Mutational analysis of a nanobody modelled against a Liquorilactobacillus universal stress protein

The target was a universal stress protein from Liquorilactobacillus, or possibly one domain of it: MYKNILIGIDGSKQAKQAFEVGCNLAKVLSAKVSLLWVVNRDRSMDVSFGVGAEFYQDVADQAKEKIKPYQDAAKEKGVEVKAEVLIGNVKEVLSDTYPKEHQIDLIVIGQTGMNSIEKVVVGSHTSYVVRNSACDVLVVK

The starting binder was a 115-residue nanobody: EVQLVESGGGLVQAGESLRLSCAASGSTSGISWMGWYRQPPGKQREGVAAILYSGNTAYAESVKGRFAISKANAKNTVYLQMNSLRPEDTAVYYCKVHRGGDDYWGQGTQVTVSS

Computed backbone of the complex, before any changes:
């Protein structure tokens, strides 16, 4: 069954729900968990505002602080967990590069990120991961 | 579909301040950042300031130290406080929402700074 579970974190309510479901599943399966927060680097932001690597590192440093409670909560549940913050293309990192490098066999992500919980609205990142991942994807509603 | 409503533009004297606001409504899930752009007379639209969902901000060099972007967390509303205004800040100011890889734009609000 699943041995290496990736849970996508972005600070949203949907990501918190995905975290809870993913950790509970990992506990039952005795699977390892990778918590991954991808700071999406967007070329339009770079061009429009002249920002570069230092800007994104500052965002990543803040995300590193915000991911710690998730890592702690997973450890308290008895789940073997590691947490990472990466800067990159969120669609490619979640669906391809990270799963391949870490032998991920299940990706757990929320139906949407950010603020809304409309049933018929699937976030573009979630939709992309479902369509393009080589491994199974669990979308938490 | 995101709808943007801008307000707060007007005519001011050099050295004065103005505060723009932009409220986002509709399908607002997945907003990753919001920002302000401006189009000076006869020039291309240029970035002014942006704020990420995380709260991190970015500014064009020409406005650093004078302009401040902020947001009201519960209302999907972004503000641009423009201090020490100069005639070269005269432009139509546009709100932008970046959502799920797509851009949504407001209709623009005129800011005119007289000497």
């Amino acid at each position: 069954m699943y041995k290496n579970i990736l849970i996508g974190i972005d600070g949203s309510k949907q990501a918190k729900q995905a975290f809870e479901v993913g950790c509970n599943l990992a506990k039952v399966l005795s699977a390892k968990v990778s918590l991954l927060w991808v700071v999406n680097r967007d070329r339009s932001m770079d061009v429009s505002f002249g920002v570069g690597a230092e800007f994104y590192q500052d965002v990543a440093d803040q995300a590193k602080e915000k991911i710690k409670p998730y890592q702690d909560a997973a450890k308290e549940k008895g789940v073997e967990v590691k947490a990472e913050v990466l800067i990159g293309n969120v669609k490619e990192v979640l669906s391809d590069t990270y799963p391949k490098e870490h032998q991920i066999d299940l990706i757990v992500i929320g139906q949407t990120g950010m603020n809304s919980i409309e049933k018929v609205v699937v976030g573009s990142h979630t939709s992309y991961v479902v369509r393009n991942s080589a491994c199974d994807v669990l979308v938490v509603k | 579909e995101v709808q943007l409503v801008e307000s707060g533009g007007g005519l001011v004297q050099a050295g004065e301040s103005l505060r723009l606001s932009c409220a986002a409504s509709g399908s607002t899930s997945g907003i990753s950042w919001m920002g302000w752009y401006r189009q000076p007379p006869g020039k291309q639209r240029e970035g002014v300031a942006a704020i990420l969902y995380s709260g991190n901000t970015a500014y064009a060099e020409s406005v650093k130290g004078r302009f401040a972007i902020s947001k009201a967390n519960a209302k999907n509303t972004v503000y641009l406080q423009m201090n020490s205004l100069r005639p070269e800040d005269t432009a139509v100011y546009y709100c932008k929402v970046h959502r799920g890889g797509d851009d949504y734009w407001g209709q623009g609000t005129q800011v005119t700074v007289s000497s």

The site centered on a hydrophobic, helical surface formed by target M45, F49, F55 and V59. Against it lay binder W33 in CDR1, Y37 in the framework, and A50, L52, N56 and A58 in CDR2. Binder Y37 also hydrogen-bonded to target S48, and the backbone of G100 in CDR3 to target S124. Residues are numbered sequentially along each chain, without an antibody numbering scheme. All structures and outcomes are model predictions, untested by experiment. Each design was compared with its parent, the best design up to that point.

The first design changed G to N at position 100 in CDR3 and scored level with the parent. The backbone hydrogen bond to target S124 survived, the asparagine met target G123, and binder G101 gained its own backbone bond to S124. These additions brought no evident benefit, and the mutation was not kept.

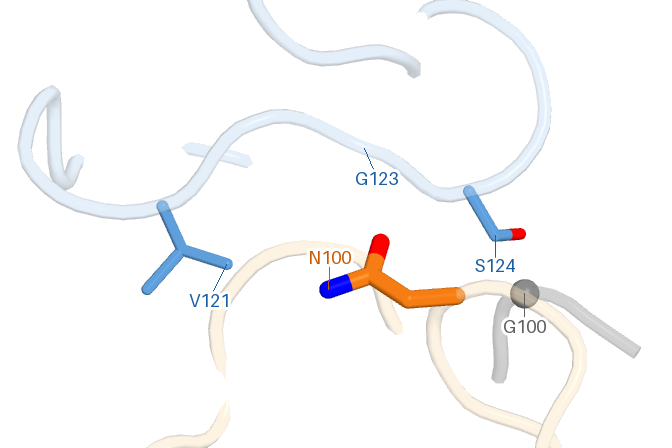
G to N at position 100 near target V121, G123 and S124, with the old side chain gray, the new one orange and target residues blue. Dashes in these pictures mark polar contacts in a single prediction; only those that persist from model to model count as bonds in the text.

Mutation of W to I at position 33 in CDR1 was predicted to be severely damaging. The tryptophan had rested against target M45 and F49, whereas the variant could not be placed reliably on the target. Isoleucine is also hydrophobic, but it probably lacked the reach and broad face of the indole ring.

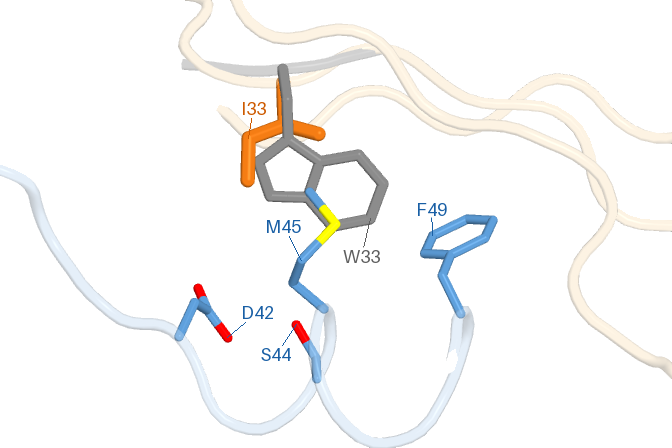
W to I at position 33, overlaid on the parent's pose, with target D42, S44, M45 and F49.

With N to I at position 56 in CDR2, the design scored far below the parent. The asparagine had lain against target F55 and V59, and its replacement left no dependable binding mode. Despite those hydrophobic neighbors, a polar amide may have suited a position that also lies near target D58 and Q62.

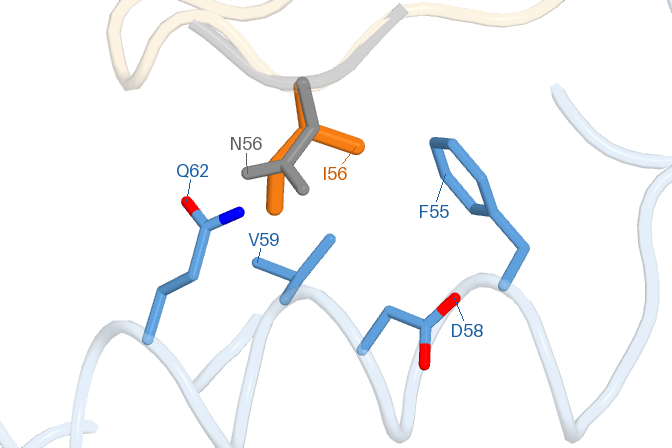
N to I at position 56, overlaid on the parent's pose, with target F55, D58, V59 and Q62.

The next design combined three CDR2 mutations, L to V at position 52, N to I at 56 and A to V at 58, and was disfavored by the calculation. The binder shifted: V52 still touched target F55 and V59, but I56 exchanged V59 for D58, and V58 exchanged F55 for V51. Binder W33 lost target F49, A50 lost M45, and G100 lost its bond to S124, while binder D103 approached the like-charged target D42. The branched side chains may have fitted poorly together, although the penalty was smaller than with I56 alone.

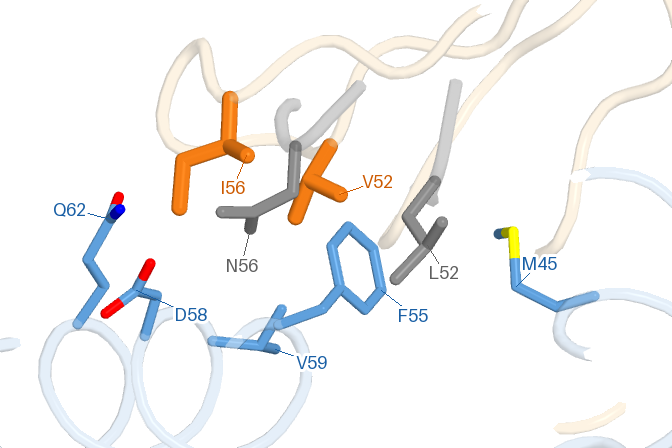
N to I at position 56 and L to V at 52, with target M45, F55, D58, V59 and Q62.

Changing S to G at positions 27 and 29 in CDR1, together with Y to W at 53 in CDR2, was predicted to be tolerated, without gain. Both serines had been peripheral, and G27 only grazed target N115. Unlike the tyrosine, which had no stable partner, W53 spread across target W37, V59, Q62, A63 and K66. Binder G101 and D102 gained hydrogen bonds to target S124, while A50 lost target M45. Gains and losses may have cancelled, and the parent was retained.

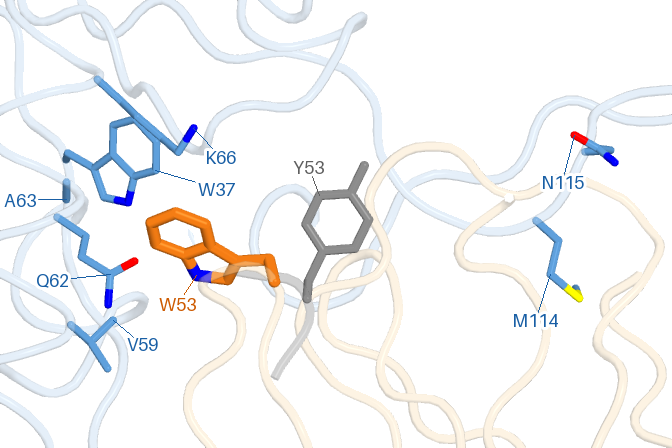
Y to W at position 53, with target W37, V59, Q62, A63, K66, M114 and N115.

A design with I to W at position 31 in CDR1 was about as likely to bind as the parent, by the model. The isoleucine had made no persistent contact, and the tryptophan merely brushed target M114 and N115, presumably burying too little surface to matter. It was set aside.

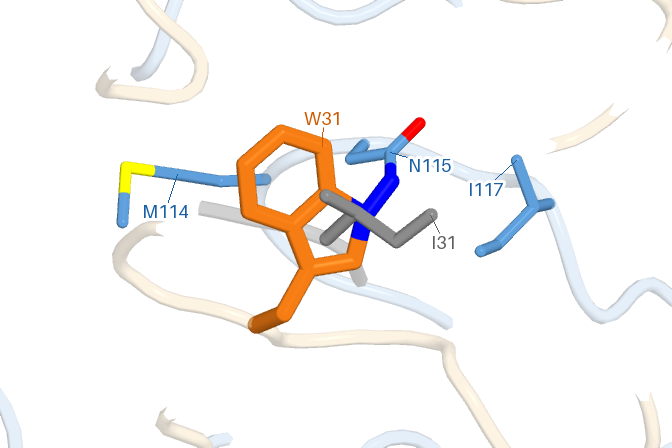
I to W at position 31, with target M114, N115 and I117.

The CDR2 combination of A to M at position 50, Y to R at 53 and N to L at 56 was strongly disfavored. The model found no convincing placement for it. Methionine may have crowded target M45 and F49, where alanine had fitted, and leucine removed the amide beside target F55 and V59. The arginine replaced a residue with no regular contact, but the three effects could not be separated.

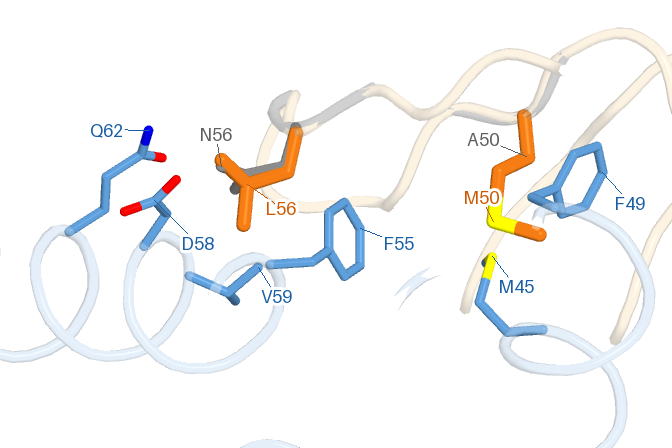
N to L at position 56 and A to M at 50, overlaid on the parent's pose, with target M45, F49, F55, D58, V59 and Q62.

Mutation of G to R at position 101 in CDR3 made no appreciable predicted difference. The glycine had skimmed target S124, and the arginine found no lasting partner. Binder W33 gained a hydrogen bond to target D42 as G100 lost its bond to S124. The starting sequence remained the parent.

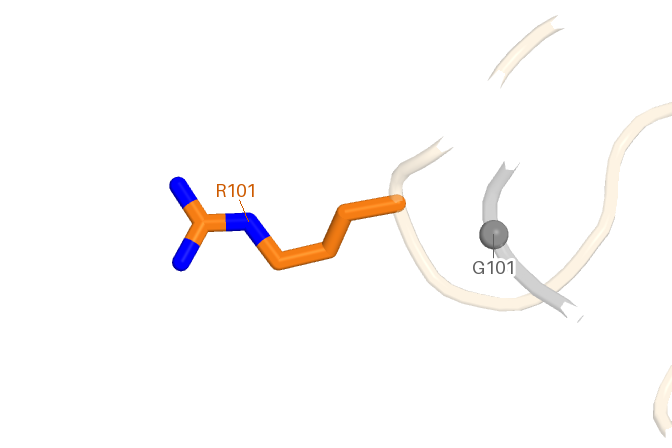
G to R at position 101, with no target residue near enough to be drawn.

Mutation of S to D at position 32 in CDR1 was predicted to be advantageous. The serine had no regular contact, while the aspartate came lightly against target N40 and H125, and the backbone bond from binder G100 to target S124 disappeared. A carboxylate could suit those polar neighbors, but such faint contacts did not explain the gain. This design became the parent.

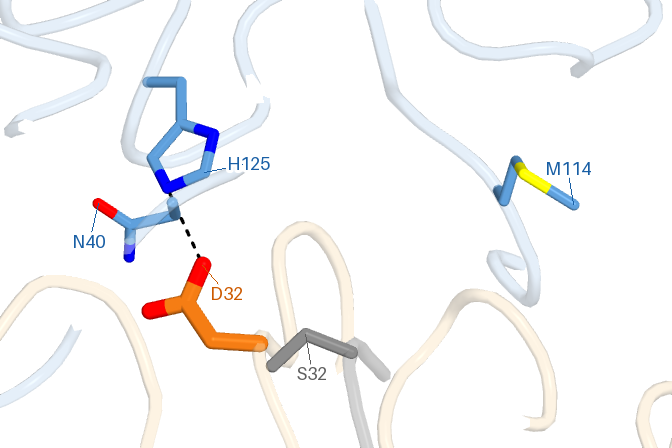
S to D at position 32, with target N40, M114 and H125.

On this background, G to Y at position 100 scored about the same as the parent. The ring settled against target N40, V90 and H125, and the backbone hydrogen bond, which in this parent went to target K91, switched to S124. Binder Y53 lost a contact with target M114. There was evidently room for an aromatic residue, but with no net gain it was not kept.

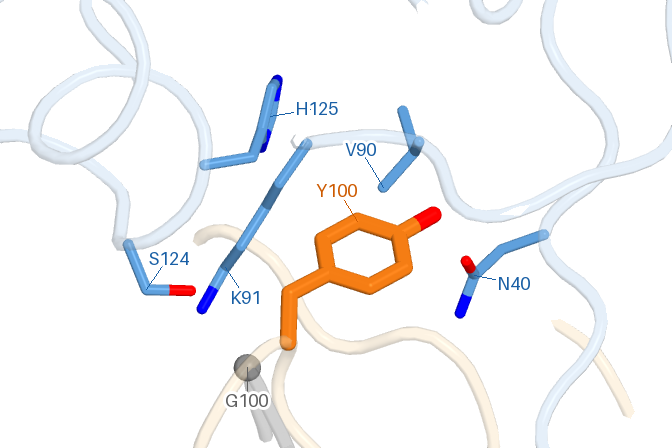
G to Y at position 100, with target N40, V90, K91, S124 and H125.

A design with S to I at position 54 in CDR2 scored above the parent. Where serine had only grazed target V59 and K66, isoleucine nestled among W37, V59, Q62, A63 and K66. It probably buried nonpolar surface that serine had left open, including the hydrocarbon portions of the glutamine and lysine. I54 was carried forward with D32.

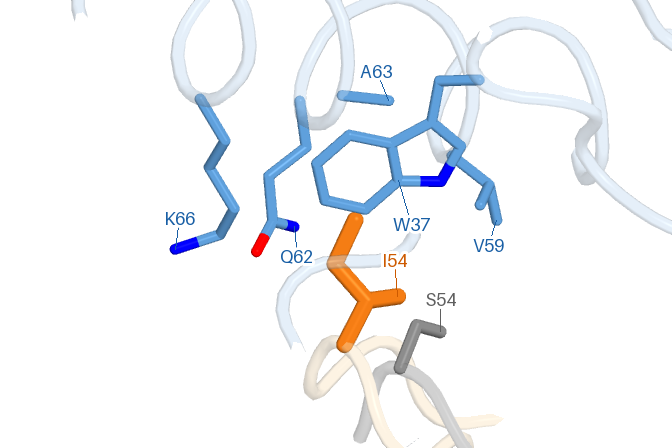
S to I at position 54, with target W37, V59, Q62, A63 and K66.

Mutation of L to G at position 52 made binding far less likely, by the model. Leucine had bridged target M45, F55 and V59, and without it no credible complex emerged. Removing the side chain probably left a cavity in the middle of the hydrophobic interface, and may also have loosened CDR2.

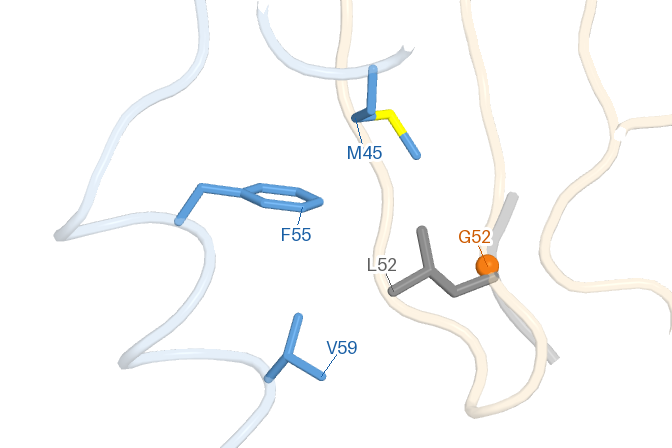
L to G at position 52, with target M45, F55 and V59.

The calculation was indifferent to R to S at position 99 in CDR3. Neither residue engaged the target consistently, which suggested that length and charge mattered little here in this background. Arginine was retained.

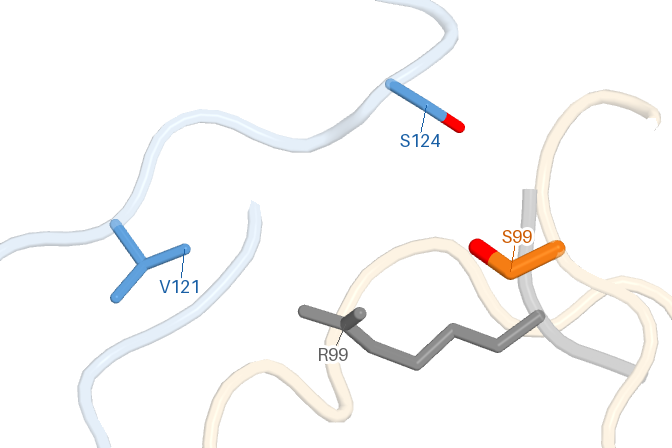
R to S at position 99, with target V121 and S124.

Together, S to L at position 27, L to M at 52 and G to Y at 100 were favored by the calculation. L27 gave up the serine's slight contact with target V121, while M52 preserved the contacts with target M45, F55 and V59. Y100 again lay against target N40, V90 and H125, its backbone bonding to K91 in place of the parent's bond to S124. In CDR1, binder T28 and S29 gained hydrogen bonds to the backbone of target G113 and Q111, respectively, and S29 also met target Q14. Better seating of CDR1 may have contributed, but no single mutation could be credited, and Y100 alone had been neutral in an earlier parent. All three were carried forward.

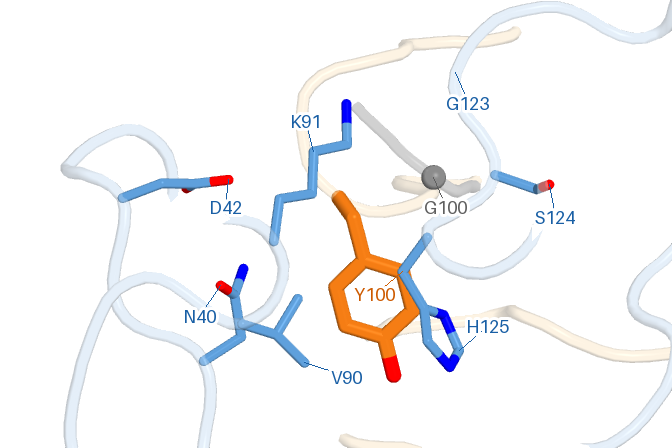
G to Y at position 100, with target N40, D42, V90, K91, G123, S124 and H125.

With Y to Q at position 53, the design scored on a par with this new parent. The tyrosine's contact with target S12 was lost and glutamine made none in return, while binder S29 picked up target T112. The ring thus appeared dispensable, though the parent stood.

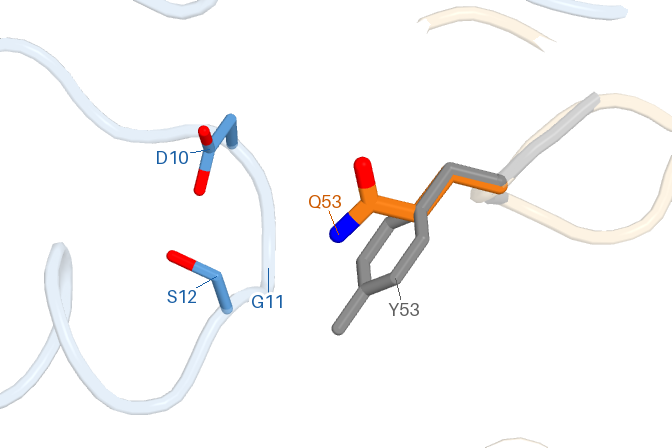
Y to Q at position 53, with target D10, G11 and S12.

Replacing T with I at position 28 in CDR1 was predicted to be neutral. Isoleucine, having no hydroxyl, lost the hydrogen bond to the backbone of target G113 but stayed against that residue. Either the new contact compensated or the bond was worth little, and threonine was kept.

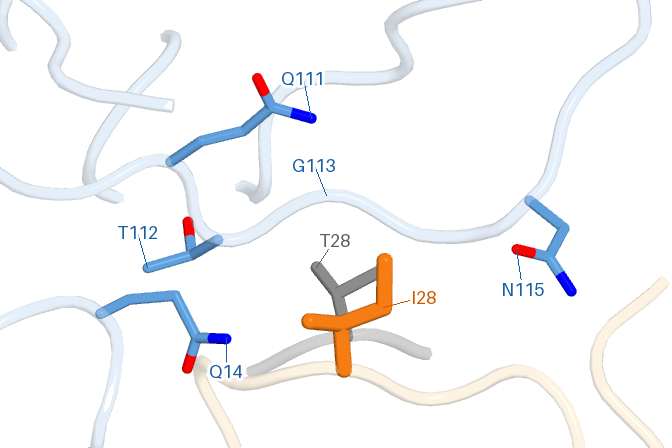
T to I at position 28, with target Q14, Q111, T112, G113 and N115.

A design carrying M to V at position 52, I to Y at 54 and A to W at 58 was predicted to be highly damaging. The binder moved, V52 lost target V59, and W58 traded target F55 for V51. Y54 left the patch around target W37 for V59 and N40, hydrogen-bonding to the N40 backbone. Binder W33 gained target S44 and S48, and Y53 gained N40, but T28 and S29 lost their backbone partners. The two bulky rings may have displaced CDR2, although the shorter valine could also have contributed.

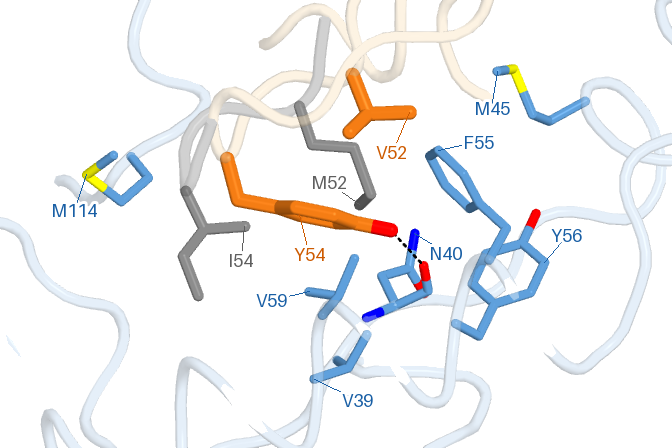
I to Y at position 54 and M to V at 52, with target V39, N40, M45, F55, Y56, V59 and M114.

Combining N to Y at position 56 with D to R at 102 and Y to R at 104, the latter two in CDR3, gave a design that scored below the parent. Y56 kept target F55 and V59 but hydrogen-bonded to D58, whereas in this parent the asparagine had bonded to Q62. Neither arginine engaged the target, so the contact of D102 with target G123 and the slight one of Y104 with V121 were lost. The bonds from binder T28 and S29 also disappeared. Any of these losses could have been responsible, and the parent was retained.

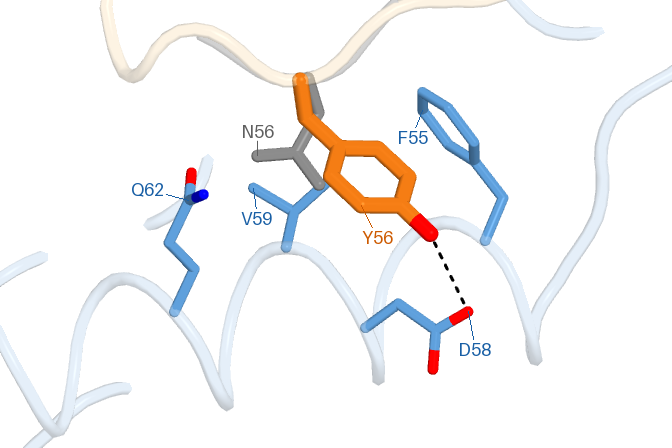
N to Y at position 56, with target F55, D58, V59 and Q62.

The best design overall carried S to L at position 27, S to D at 32, L to M at 52, S to I at 54 and G to Y at 100. It scored far above the starting nanobody, with a confidently predicted interface in which binder D32 hydrogen-bonded to target N40, despite the like charge of target D42 nearby.

Its sequence was: EVQLVESGGGLVQAGESLRLSCAASGLTSGIDWMGWYRQPPGKQREGVAAIMYIGNTAYAESVKGRFAISKANAKNTVYLQMNSLRPEDTAVYYCKVHRYGDDYWGQGTQVTVSS

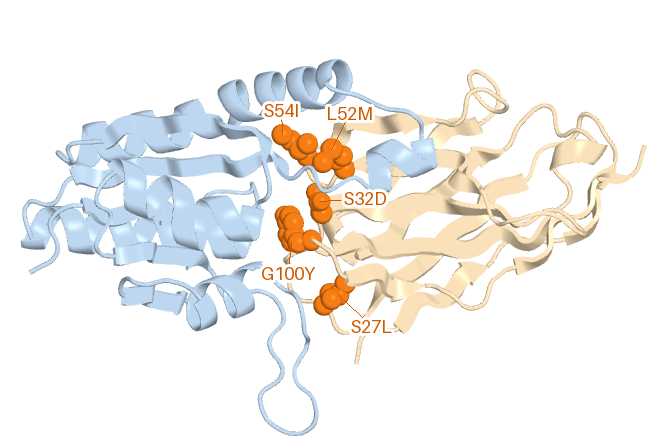
The final complex, with the target pale blue, the binder pale orange and side chains that differ from the start as orange spheres.

Overall, the predictions favored close coverage of target M45, F49, F55 and V59, using tryptophan at binder position 33 and leucine or methionine at 52. Binder Y37, never varied, completed this surface at target S48 and F49. Isoleucine at 54 extended it toward target W37 and A63, and aspartate was favored over serine at 32, beside target N40. Tyrosine fitted at 100 but was advantageous only as part of a combination, while positions 28, 31, 53, 99 and 101 accepted substitutions without benefit.

The predictions argued against isoleucine at 33, glycine at 52 and hydrophobic or aromatic replacements for asparagine at 56. Alanine was the safer choice at 50 and 58, and valine was suspect at 52, although those positions saw the disfavored residues only in combinations. The model preferred a snug hydrophobic center with polar partners at its rim, and extra contacts alone were often insufficient to improve it.